Binding a nanobody to a greasy, acid-edged surface on a bacterial nucleotide-binding domain

How does a small binder hold a surface that is greasy in the middle and acidic at the edges? The greasy part needs side chains that fill space and exclude water. The acidic groups and exposed backbone need polar partners, and a polar group buried without one is costly. A good binder has to meet both demands with a few short loops.

The target is a CobQ/CobB/MinD/ParA nucleotide binding domain-containing protein from Bacteria, perhaps one domain of a longer chain. The binder is a nanobody, a single antibody domain that makes contact mainly through three loops, CDR1, CDR2 and CDR3. Both the structures and the binding effects described here are computed predictions, not measurements.

Target sequence: MLILVGGEKGGSGKSCLAQNIAVHLKTSLNANILMVDCDPQRTTSDWIQARNEDESLPGINCIQLYGKIRKDLLSLEGGYDFVIVDCGGQDNLAMRAAMSVAKYVLIPLRPKRRDLKTLPHMEDMLSTCKMVNPKMVASFVITQCPALPSQVQRILDAKDVCRSFGLHVLDSVTFSRNIYDDSEESGRSVIEIEQDGKAAAEIAAIVDELFAIQQEDSHEFN
Starting nanobody sequence: QVQLQESGGGLVQAGGSLRLSCAKSGRTSGLNTMGWFRQAPGKEREFVAAIILGIGFTNYADSVKGRFTILRDKGMNTAYLQMNSLEPEDTAVYYCAAGSVSAFYYPTYAFWGQGTQVTVSS

Computed backbone of the complex, before any changes:
């Protein structure tokens, strides 16, 4: 099964989200995970390298792919329970290729105007890819939300903007928390840093909600 | 708020088959994992099988592998347990449970059904 964590705007927490989802799935499901890093900055590849040097942590396989990766992704999918693609707007060919084969597409956005400005282009890309990949389930998630109660309307407004384009957005969010920065620097997930913490609960809720999205397509598995 | 309704239990001869079903209703958001457990008289409740409804991931106890199959409906509200080649040792009350994705491998289910009796005669 292929999961794309994608988006056009840098700094929305795409790599952090992909890394934390990967560990959550590995630990919760005892799953074989492959991470595919499509970012020339190697953020996820370097994170995995740091992780695999720590013998106290279960290892995760990671490869780098760029450009026209559709055939590579199809050949790799059979070897793992999950293939998690971390792909940004800098490699639009790789992101479209991943959307063409993905079961799930998760796109983080901060509750900021600069992030929300990407929605018209993202809607167009998702609509086009949905025509060639009807099984695709896509959703947005609002990330790095302000924790102050007085700022909650910004989160709700961002979700409303997503819905105004006919786009699905999760109820679950991530809040701005230092533990996510600590996770990015250490090769450890937020679950491994603080198992019963609020950040771990945010990742768990995102995965639960993503997997619960139902399509209008006619038939389910037996 | 969450209700789990088991059905399909009964009496069957050894070597026979039964299909259990469990439907969830109410506020079921986030309850992606459905599991089957069983408890024989004088024994502790033991895991039988689990499925993640959204993705079709399955897990089985070693004692039932190859004989039992967990299935889901297209509406993702019902799990089924197809039990083939039943043995007298399979006699138990079978319980349905529901939880998050995290409950799949480490069975800390939040919601439980009332149970359905399965009796396998020799």
């Amino acid at each position: 099964m292929l999961i794309l964590v994608g988006g056009e705007k840098g700094g929305s927490g795409k790599s952090c989200l992909a890394q934390n989802i990967a560990v959550h799935l590995k630990t919760s499901l005892n799953a074989n995970i492959l991470m595919v890093d499509c970012d020339p900055q190697r953020t996820t590849s370097d994170w995995i390298q740091a992780r695999n040097e720590d013998e106290s942590l279960p290892g995760i396989n990671c490869i780098q792919l760029y450009g026209k990766i559709r055939k590579d992704l199809l050949s790799l999918e059979g070897g793992y329970d999950f293939v998690i693609v971390d792909c940004g707007g800098q490699d639009n060919l790789a992101m479209r290729a991943a959307m063409s084969v993905a079961k799930y597409v998760l796109i983080p956005l901060r509750p900021k105007r600069r992030d929300l400005k990407t929605l018209p282009h993202m809607e167009d890309m998702l609509s086009t890819c949905k025509m060639v990949n009807p099984k695709m389930v896509a959703s947005f998630v609002i990330t790095q939300c302000p924790a102050l109660p007085s700022q909650v309307q910004r989160i709700l407004d961002a979700k409303d903007v997503c819905r105004s384009f006919g786009l699905h957005v999760l109820d679950s969010v991530t809040f701005s928390r230092n533990i996510y920065d600590d996770s990015e620097e250490s090769g450890r997930s937020v679950i491994e840093i603080e198992q019963d913490g609020k950040a771990a609960a945010e990742i768990a809720a995102i995965v639960d909600e993503l997997f619960a999205i139902q399509q209008e397509d006619s038939h389910e598995f037996n | 708020q969450v209700q789990l309704q088991e059905s399909g239990g009964g009496l069957v001869q050894a070597g026979g088959s039964l299909r259990l079903s469990c439907a969830k209703s109410g506020r079921t958001s986030g309850l992606n994992t459905m599991g089957w457990f069983r408890q024989a008289p004088g024994k502790e409740r033991e895991f039988v099988a689990a499925i993640i409804l959204g993705i079709g991931f399955t897990n089985y106890a070693d004692s039932v592998k190859g004989r039992f199959t967990i299935l889901r409906d297209k509406g993702m509200n019902t799990a089924y347990l197809q039990m083939n080649s039943l043995e007298p040792e399979d006699t138990a009350v079978y319980y349905c449970a529901a939880g998050s994705v995290s409950a799949f491998y480490y069975p800390t289910y939040a919601f439980w059904g009332q149970g359905t009796q399965v009796t396998v005669s020799s």

Numbering runs sequentially along each chain, so the nanobody numbers are not those of an antibody scheme.

On the target, Leu29, Asp208, Phe211 and Ala212 lie in helices, Met1, Phe82 and Tyr104 in strands, and Asn30 and Asp81 in loops. In the starting model, the binder's CDR2 places Ile52 on Leu29, Ile55 among Met1, Phe82, Tyr104 and Phe211, and Phe57 on Asp81 and Phe82. From CDR3, Val101 touches Leu29, Asp208 and Phe211 and its backbone hydrogen-bonds to Asp208, while Phe104 covers Leu29 and Tyr105 covers Asn30. In CDR1, the Asn32 side chain hydrogen-bonds to the backbone of Asp208 and rests on Phe211 and Ala212. This design is the first parent. Each step mutates the current parent, and a variant replaces it only if it is predicted to bind better.

Problem: Introduce S102N + Y105R in CDR3. Binder Ser102 only grazes target His24 and Ser28, while Tyr105 lies against Asn30. What happens to binding?

Solution: Binding is predicted to decrease, by a large margin, and the parent stays. The variant's docked position is not predicted reliably, so no new contacts can be read. One likely factor is that arginine replaces an aromatic ring with a flexible, charged chain, but the two mutations are not separated.

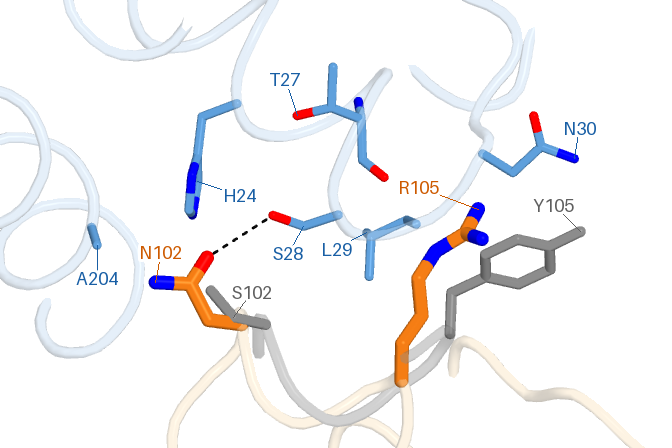
S102N and Y105R near target His24, Ser28, Leu29 and Asn30, with old side chains gray, new ones orange and target residues blue. These views use one predicted model apiece and draw its polar contacts as dashes; the discussion ignores those that don't recur across predictions.

Problem: Would the F104Q + Y106H variant be preferred over the parent for engaging the target? Both residues are in CDR3. Phe104 covers target Leu29, and Tyr106 makes slight contact with Thr27.

Solution: No, the parent is predicted to bind much better, and it is kept. Again the model gives no dependable placement for the variant. Glutamine's polar amide is probably a poorer partner for greasy Leu29 than a phenyl ring, though Y106H may share the blame.

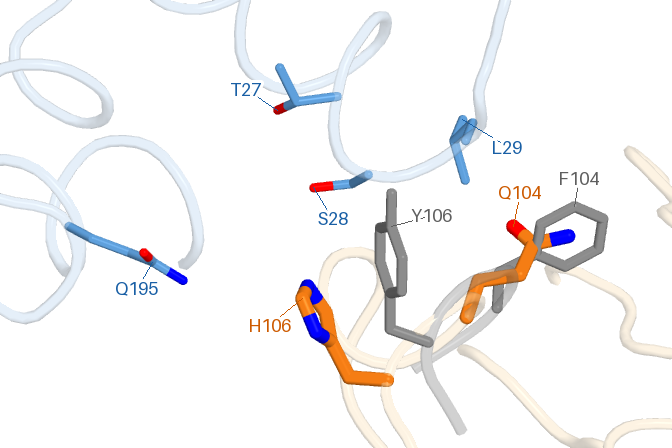
F104Q and Y106H beside target Thr27, Ser28 and Leu29.

Problem: Predict the outcome of G54W + Y106S on complex formation. Gly54, in CDR2, has no side chain and lightly touches target Tyr104 and Phe211. Tyr106 still only brushes Thr27.

Solution: Complex formation is predicted to be strongly disfavoured, so the parent is unchanged. No trustworthy pose emerges. Tryptophan is the largest side chain and glycine the smallest, so crowding is a reasonable inference, but the accompanying Y106S leaves it unproven.

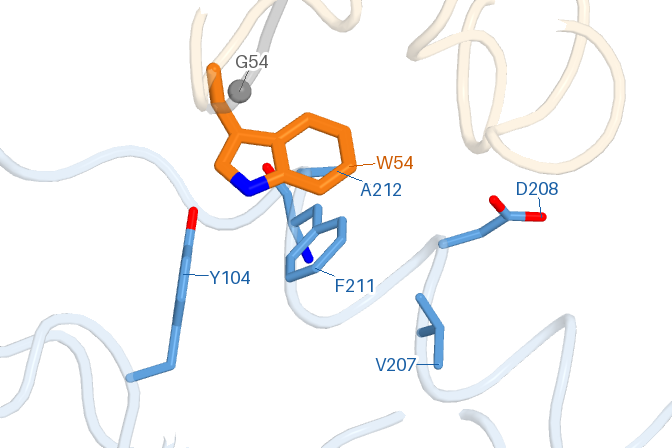
G54W laid onto the earlier design's pose, near target Tyr104, Val207, Asp208, Phe211 and Ala212.

Problem: Would the S102N + F104M variant be a stronger or a weaker candidate? Ser102 has its light contact with target His24 and Ser28, and Phe104 sits on Leu29. Methionine, unlike glutamine, is greasy.

Solution: Much weaker, by prediction, and the parent remains. The variant's contacts cannot be read with confidence. If position 104 is responsible, greasiness alone is not enough there, and the lost aromatic ring may matter. S102N could equally contribute.

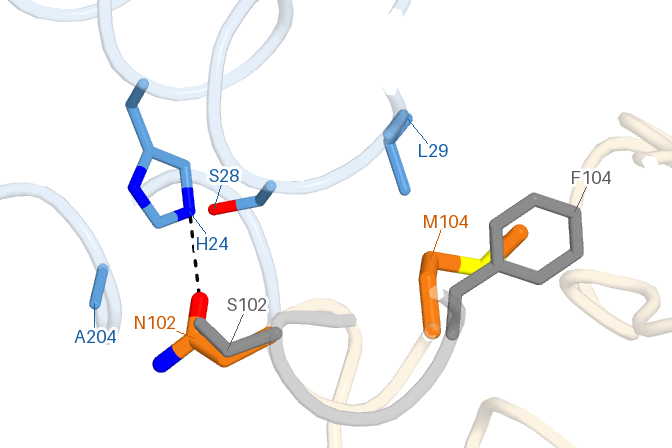
S102N and F104M close to target His24, Ser28 and Leu29.

Problem: I52T + Y105P changes CDR2 and CDR3 together. Ile52 lies on target Leu29, and Tyr105 on Asn30. What happens to binding?

Solution: A large decrease is predicted, and the parent is retained. The interface is not resolved well enough to list new contacts. Both replacements give up greasy surface, threonine by carrying a hydroxyl and proline by being small and ringless, which plausibly weakens the fit. Which one costs more is unknown.

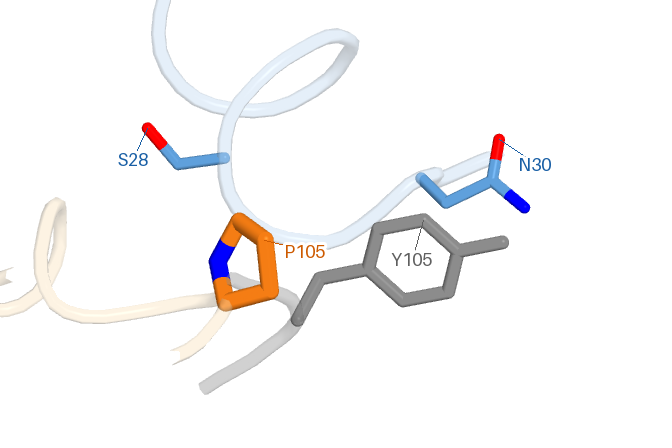
Y105P next to target Ser28 and Asn30.

Problem: Would the G30Y + S100A variant be preferred over the parent? Gly30, in CDR1, and Ser100, in CDR3, each have only a faint contact with target Asp208.

Solution: Yes, it is predicted to bind far better, and it becomes the new parent. Tyr30 now hydrogen-bonds to target Asp171 and lies against Glu209, while Ala100 still only skims Asp208. Val101 loses its packing against Asp208 and Phe211, so the gain is not free. Tyrosine probably helps by bringing a ring and a hydroxyl where glycine had neither, but the share due to S100A is not isolated.

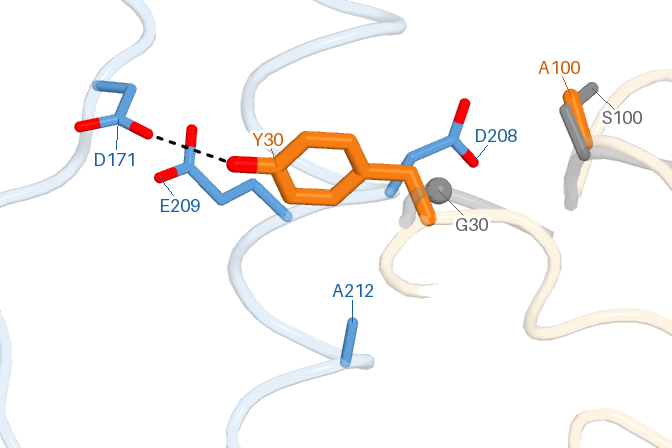
G30Y and S100A near target Asp171, Asp208, Glu209 and Ala212.

Problem: Predict the outcome of I55T + Y105T on complex formation. In the new parent, Ile55 touches target Met1, Phe82, Tyr104 and Phe211. The Tyr105 side chain hydrogen-bonds to the backbone of Leu29 and also covers Leu29 and Asn30.

Solution: Complex formation is predicted to be disfavoured, clearly though not drastically, and the parent stays. Thr55 keeps its neighbours except Tyr104, but Thr105 has no lasting contact. Gly54, Met76 and Val101 pick up new contacts with Tyr104, Ala212 and Val207, evidently not enough to compensate. Threonine is probably too small to replace tyrosine's reach.

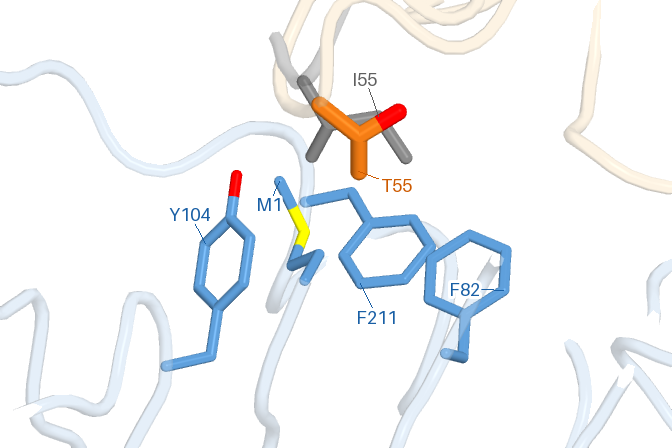
I55T among target Met1, Phe82, Tyr104 and Phe211.

Problem: Would the F57W + F104Y variant be stronger or weaker? Phe57, in CDR2, covers target Leu29, Asp81 and Phe82, and Phe104 covers Leu29. Both mutations keep an aromatic ring.

Solution: Much weaker, by prediction, so the parent holds. Yet Trp57 and Tyr104 keep every contact of the residues they replace. Elsewhere, Ile55 loses Phe82, and Tyr105 exchanges its hydrogen bond to Leu29's backbone for one to Asn30, while Gly54 and Gly75 gain backbone hydrogen bonds to Tyr104 and Gln214. These contacts do not explain so large a loss.

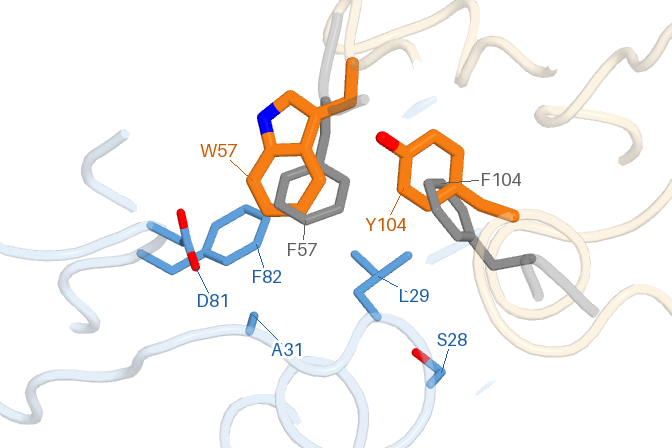
F57W and F104Y around target Leu29, Asp81 and Phe82.

Problem: Introduce A100V + S102K in CDR3. Ala100 has only a glancing contact with target Asp208, and Ser102 a similar one with His24 and Ser28. What happens to binding?

Solution: Binding is predicted to fall sharply, and the parent is kept. No reliable pose is available. Lysine puts a long, charged chain where a small serine sat, which may be hard to accommodate, but A100V has not been ruled out as a cause.

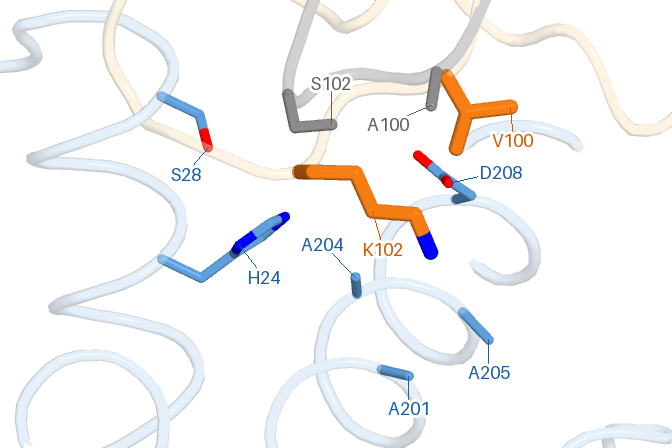
A100V and S102K laid onto the earlier design's pose, near target His24, Ser28, Ala204 and Asp208.

Problem: Would the N32A + A100K variant be preferred over the parent? Asn32, in CDR1, now rests on target Ala212 and no longer has its starting hydrogen bond. Ala100 still barely meets Asp208.

Solution: No; neither is predicted to bind better, and the parent carries on. Ala32 reaches both Phe211 and Ala212, and Lys100 settles on Asp208, where opposite charges should suit each other. Thr28 gains a hydrogen bond to Gln214, and Gly54 gains backbone hydrogen bonds to Tyr104 and Phe211. Against that, Ile55 loses Tyr104, and Tyr105 loses its hydrogen bond to Leu29's backbone and its contact with Asn30. Gains and losses may simply cancel.

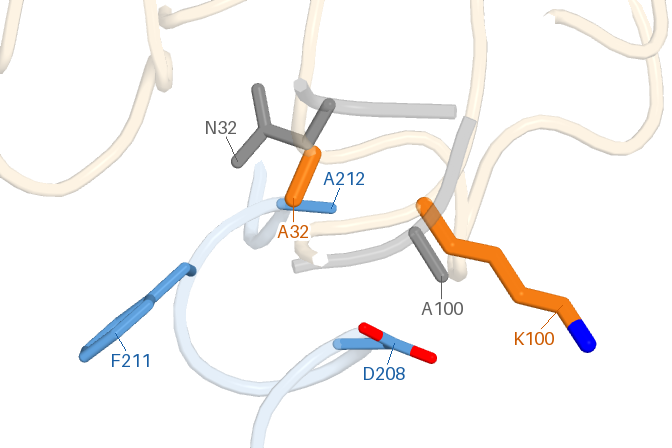
N32A and A100K near target Asp208, Phe211 and Ala212.

Problem: Predict the outcome of I52L + Y105V on complex formation. Ile52 sits on target Leu29. Tyr105 covers Leu29 and Asn30 and hydrogen-bonds to Leu29's backbone.

Solution: A strongly disfavoured complex is predicted, and the parent is unchanged. The new contacts remain uncertain. Valine has neither ring nor hydroxyl, so it cannot do all that Tyr105 does. I52L is a mild change on paper, but its effect is not separated here.

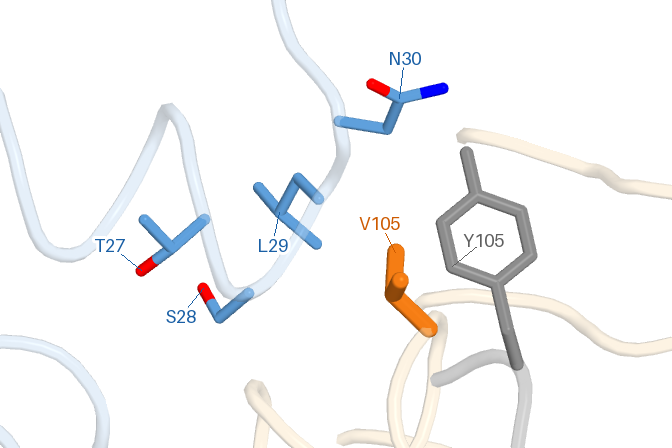
Y105V beside target Thr27, Ser28, Leu29 and Asn30.

Problem: Would the N32Y + Y105L variant be stronger or weaker? Asn32 touches target Ala212, and Tyr105 has the same contacts with Leu29 and Asn30 as before.

Solution: Much weaker, by prediction, and the parent stays. Tyr32 touches Asp208 and Ala212, and Leu105 touches Ser28, Leu29 and Asn30, so neither position is idle. Val101 gains Asp208 but loses Leu29. Leucine cannot make tyrosine's side-chain hydrogen bond to Leu29's backbone, a likely part of the cost, though N32Y may add to it.

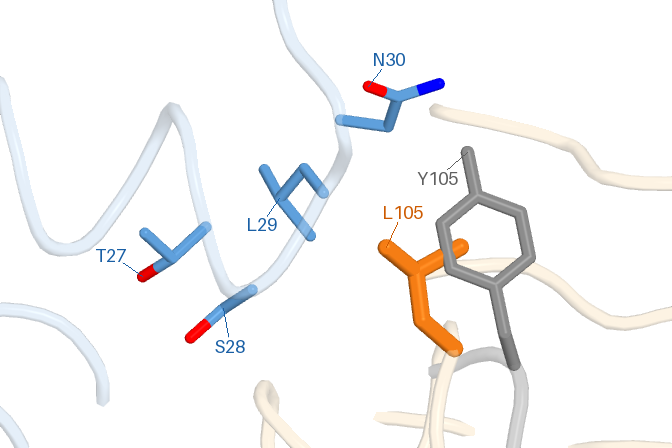
Y105L near target Thr27, Ser28, Leu29 and Asn30.

Problem: I55P + A100G alters CDR2 and CDR3. Ile55 sits among target Met1, Phe82, Tyr104 and Phe211, and Ala100 merely grazes Asp208. What happens to binding?

Solution: A plain decrease is predicted, and the parent is retained. Pro55 keeps Met1 and Phe211 but loses Phe82 and Tyr104, while Gly100 contacts Asp208 as lightly as before. Phe57 also loses Leu29, and Tyr105 its hydrogen bond there. New contacts from Asn32 to Asp208, and from Gly54 and Val101 to Phe211, do not make up the difference. The lost greasy contact at position 55 is a probable contributor.

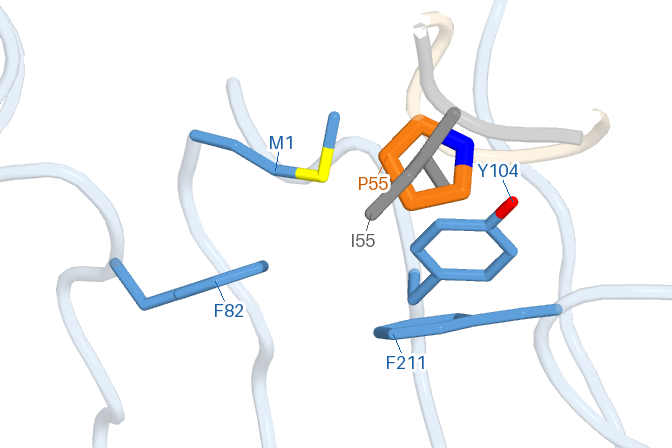
I55P among target Met1, Phe82, Tyr104 and Phe211.

Problem: Would the N32V + G56T variant be preferred over the parent? Asn32 lies on target Ala212, and Gly56, in CDR2, has no lasting contact with the target.

Solution: Yes, it is predicted to bind better, by a clear margin, and it becomes the parent. Val32 keeps Ala212, Thr56 still makes no lasting contact, and Val101 regains Phe211. A greasy valine probably suits Ala212 better than a polar amide does. G56T has no contact to explain any share it may have.

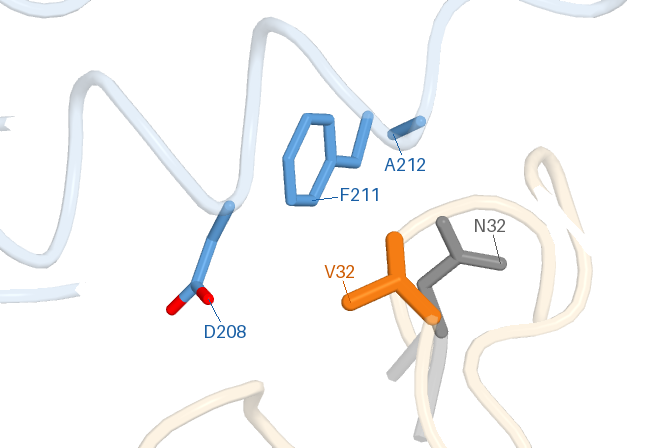
N32V near target Asp208, Phe211 and Ala212.

Problem: Predict the outcome of F104Y + Y105R on complex formation. Phe104 covers target Leu29, and Tyr105 covers Leu29 and Asn30 while hydrogen-bonding to Leu29's backbone.

Solution: Complex formation is predicted to be heavily disfavoured, and the parent remains. Tyr104 keeps Leu29. Arg105 hydrogen-bonds to the backbone of Thr27 and touches Ser28 and Asn30, but gives up Leu29, and Phe57 loses Phe82. A charged arginine is probably a poor substitute for an aromatic ring beside Leu29.

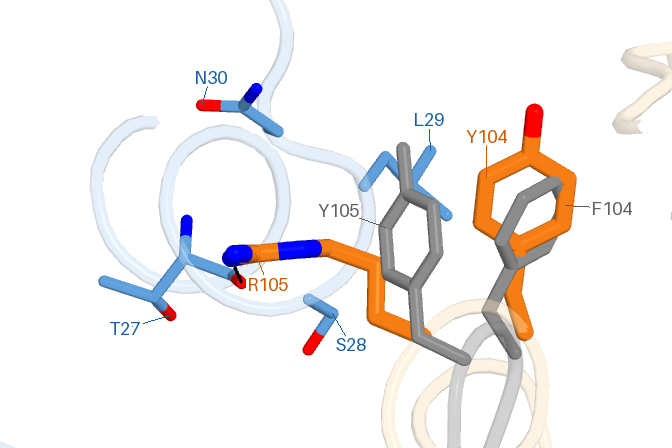
F104Y and Y105R around target Thr27, Ser28, Leu29 and Asn30.

Problem: Would the F57L + V101T variant be stronger or weaker? Phe57 covers target Leu29, Asp81 and Phe82. Val101 touches Leu29 and Phe211, and its backbone hydrogen-bonds to Asp208.

Solution: Much weaker, by prediction, so the parent is kept. The variant has no dependable pose. Threonine is close to valine in size but adds a hydroxyl, which may be unwelcome between two greasy residues. Leucine also removes a ring at position 57, so the cause stays open.

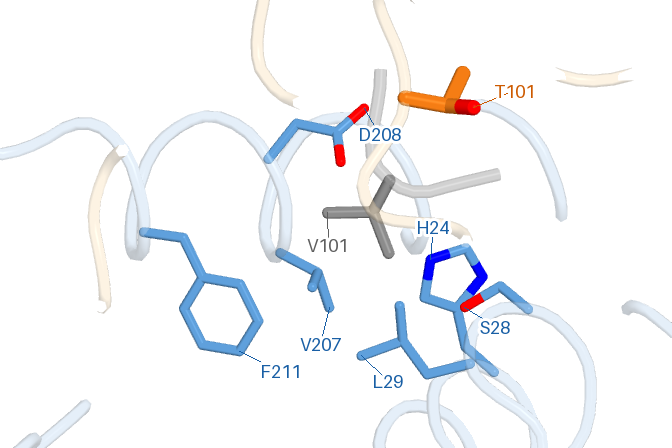
V101T near target Leu29, Val207, Asp208 and Phe211.

Problem: Introduce V32H + I52V. Val32 rests on target Ala212, and Ile52 touches Leu29 and Phe211. What happens to binding?

Solution: Binding is predicted to drop by a large margin, and the parent stands. His32 gains a hydrogen bond to Asp208's backbone and touches Asp208 and Ala212. Val52 keeps Leu29 but loses Phe211, as does Val101. The smaller valine probably fills less space at position 52, and the added polar contact does not rescue the variant.

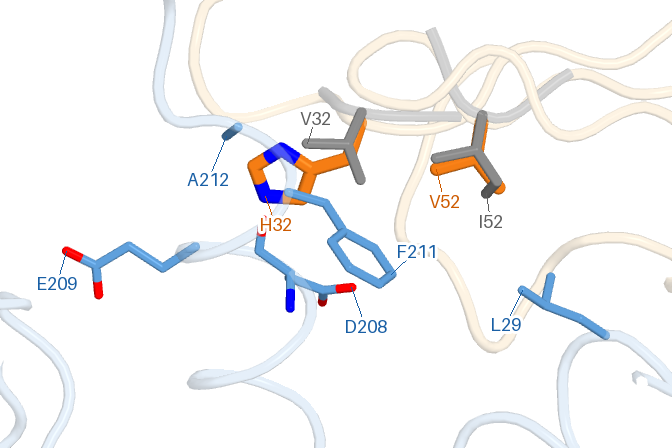
V32H and I52V near target Leu29, Asp208, Phe211 and Ala212.

The best design overall is therefore the parent that carries G30Y + S100A and N32V + G56T, predicted to bind far better than the starting nanobody.

Final nanobody sequence: QVQLQESGGGLVQAGGSLRLSCAKSGRTSYLVTMGWFRQAPGKEREFVAAIILGITFTNYADSVKGRFTILRDKGMNTAYLQMNSLEPEDTAVYYCAAGAVSAFYYPTYAFWGQGTQVTVSS

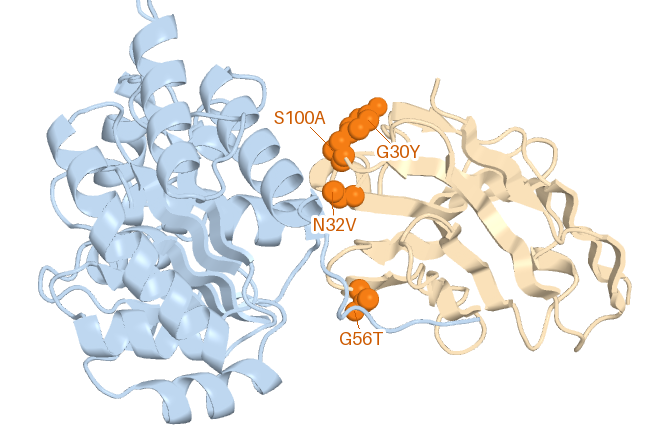
The whole final complex, with the target pale blue, the binder pale orange and the side chains changed from the start shown as orange spheres.

What does this target want from a binder? The predictions favor a greasy, aromatic core held close to Leu29, Phe82 and Phe211. Ile52, Ile55, Phe57, Val101 and Phe104 carry much of it, and every replacement tried at these positions, always in a pair, is predicted to lose. Keep them, and do not assume that a similar residue will serve: leucine and valine at 52, tryptophan at 57 and tyrosine at 104 all appear in losing pairs.

Tyr105 deserves equal care. It combines a ring over Leu29 and Asn30 with a side-chain hydrogen bond to Leu29's backbone, and arginine, proline, threonine, valine and leucine all appear in losing variants.

At position 32, facing Ala212, a small greasy side chain looks best: valine is in a winning pair, alanine in a neutral one, and tyrosine and histidine in losing ones. At position 30, tyrosine is favored near acidic Asp171 and Glu209, although those contacts are not among the main ones in the final model. Alanine at 100 came in with it, and lysine there is at least tolerated in one pair.

Avoid bulk at Gly54, and be wary of asparagine or lysine at Ser102. Because mutations came in pairs, these remain leanings rather than proofs, and single mutations would be the way to test them.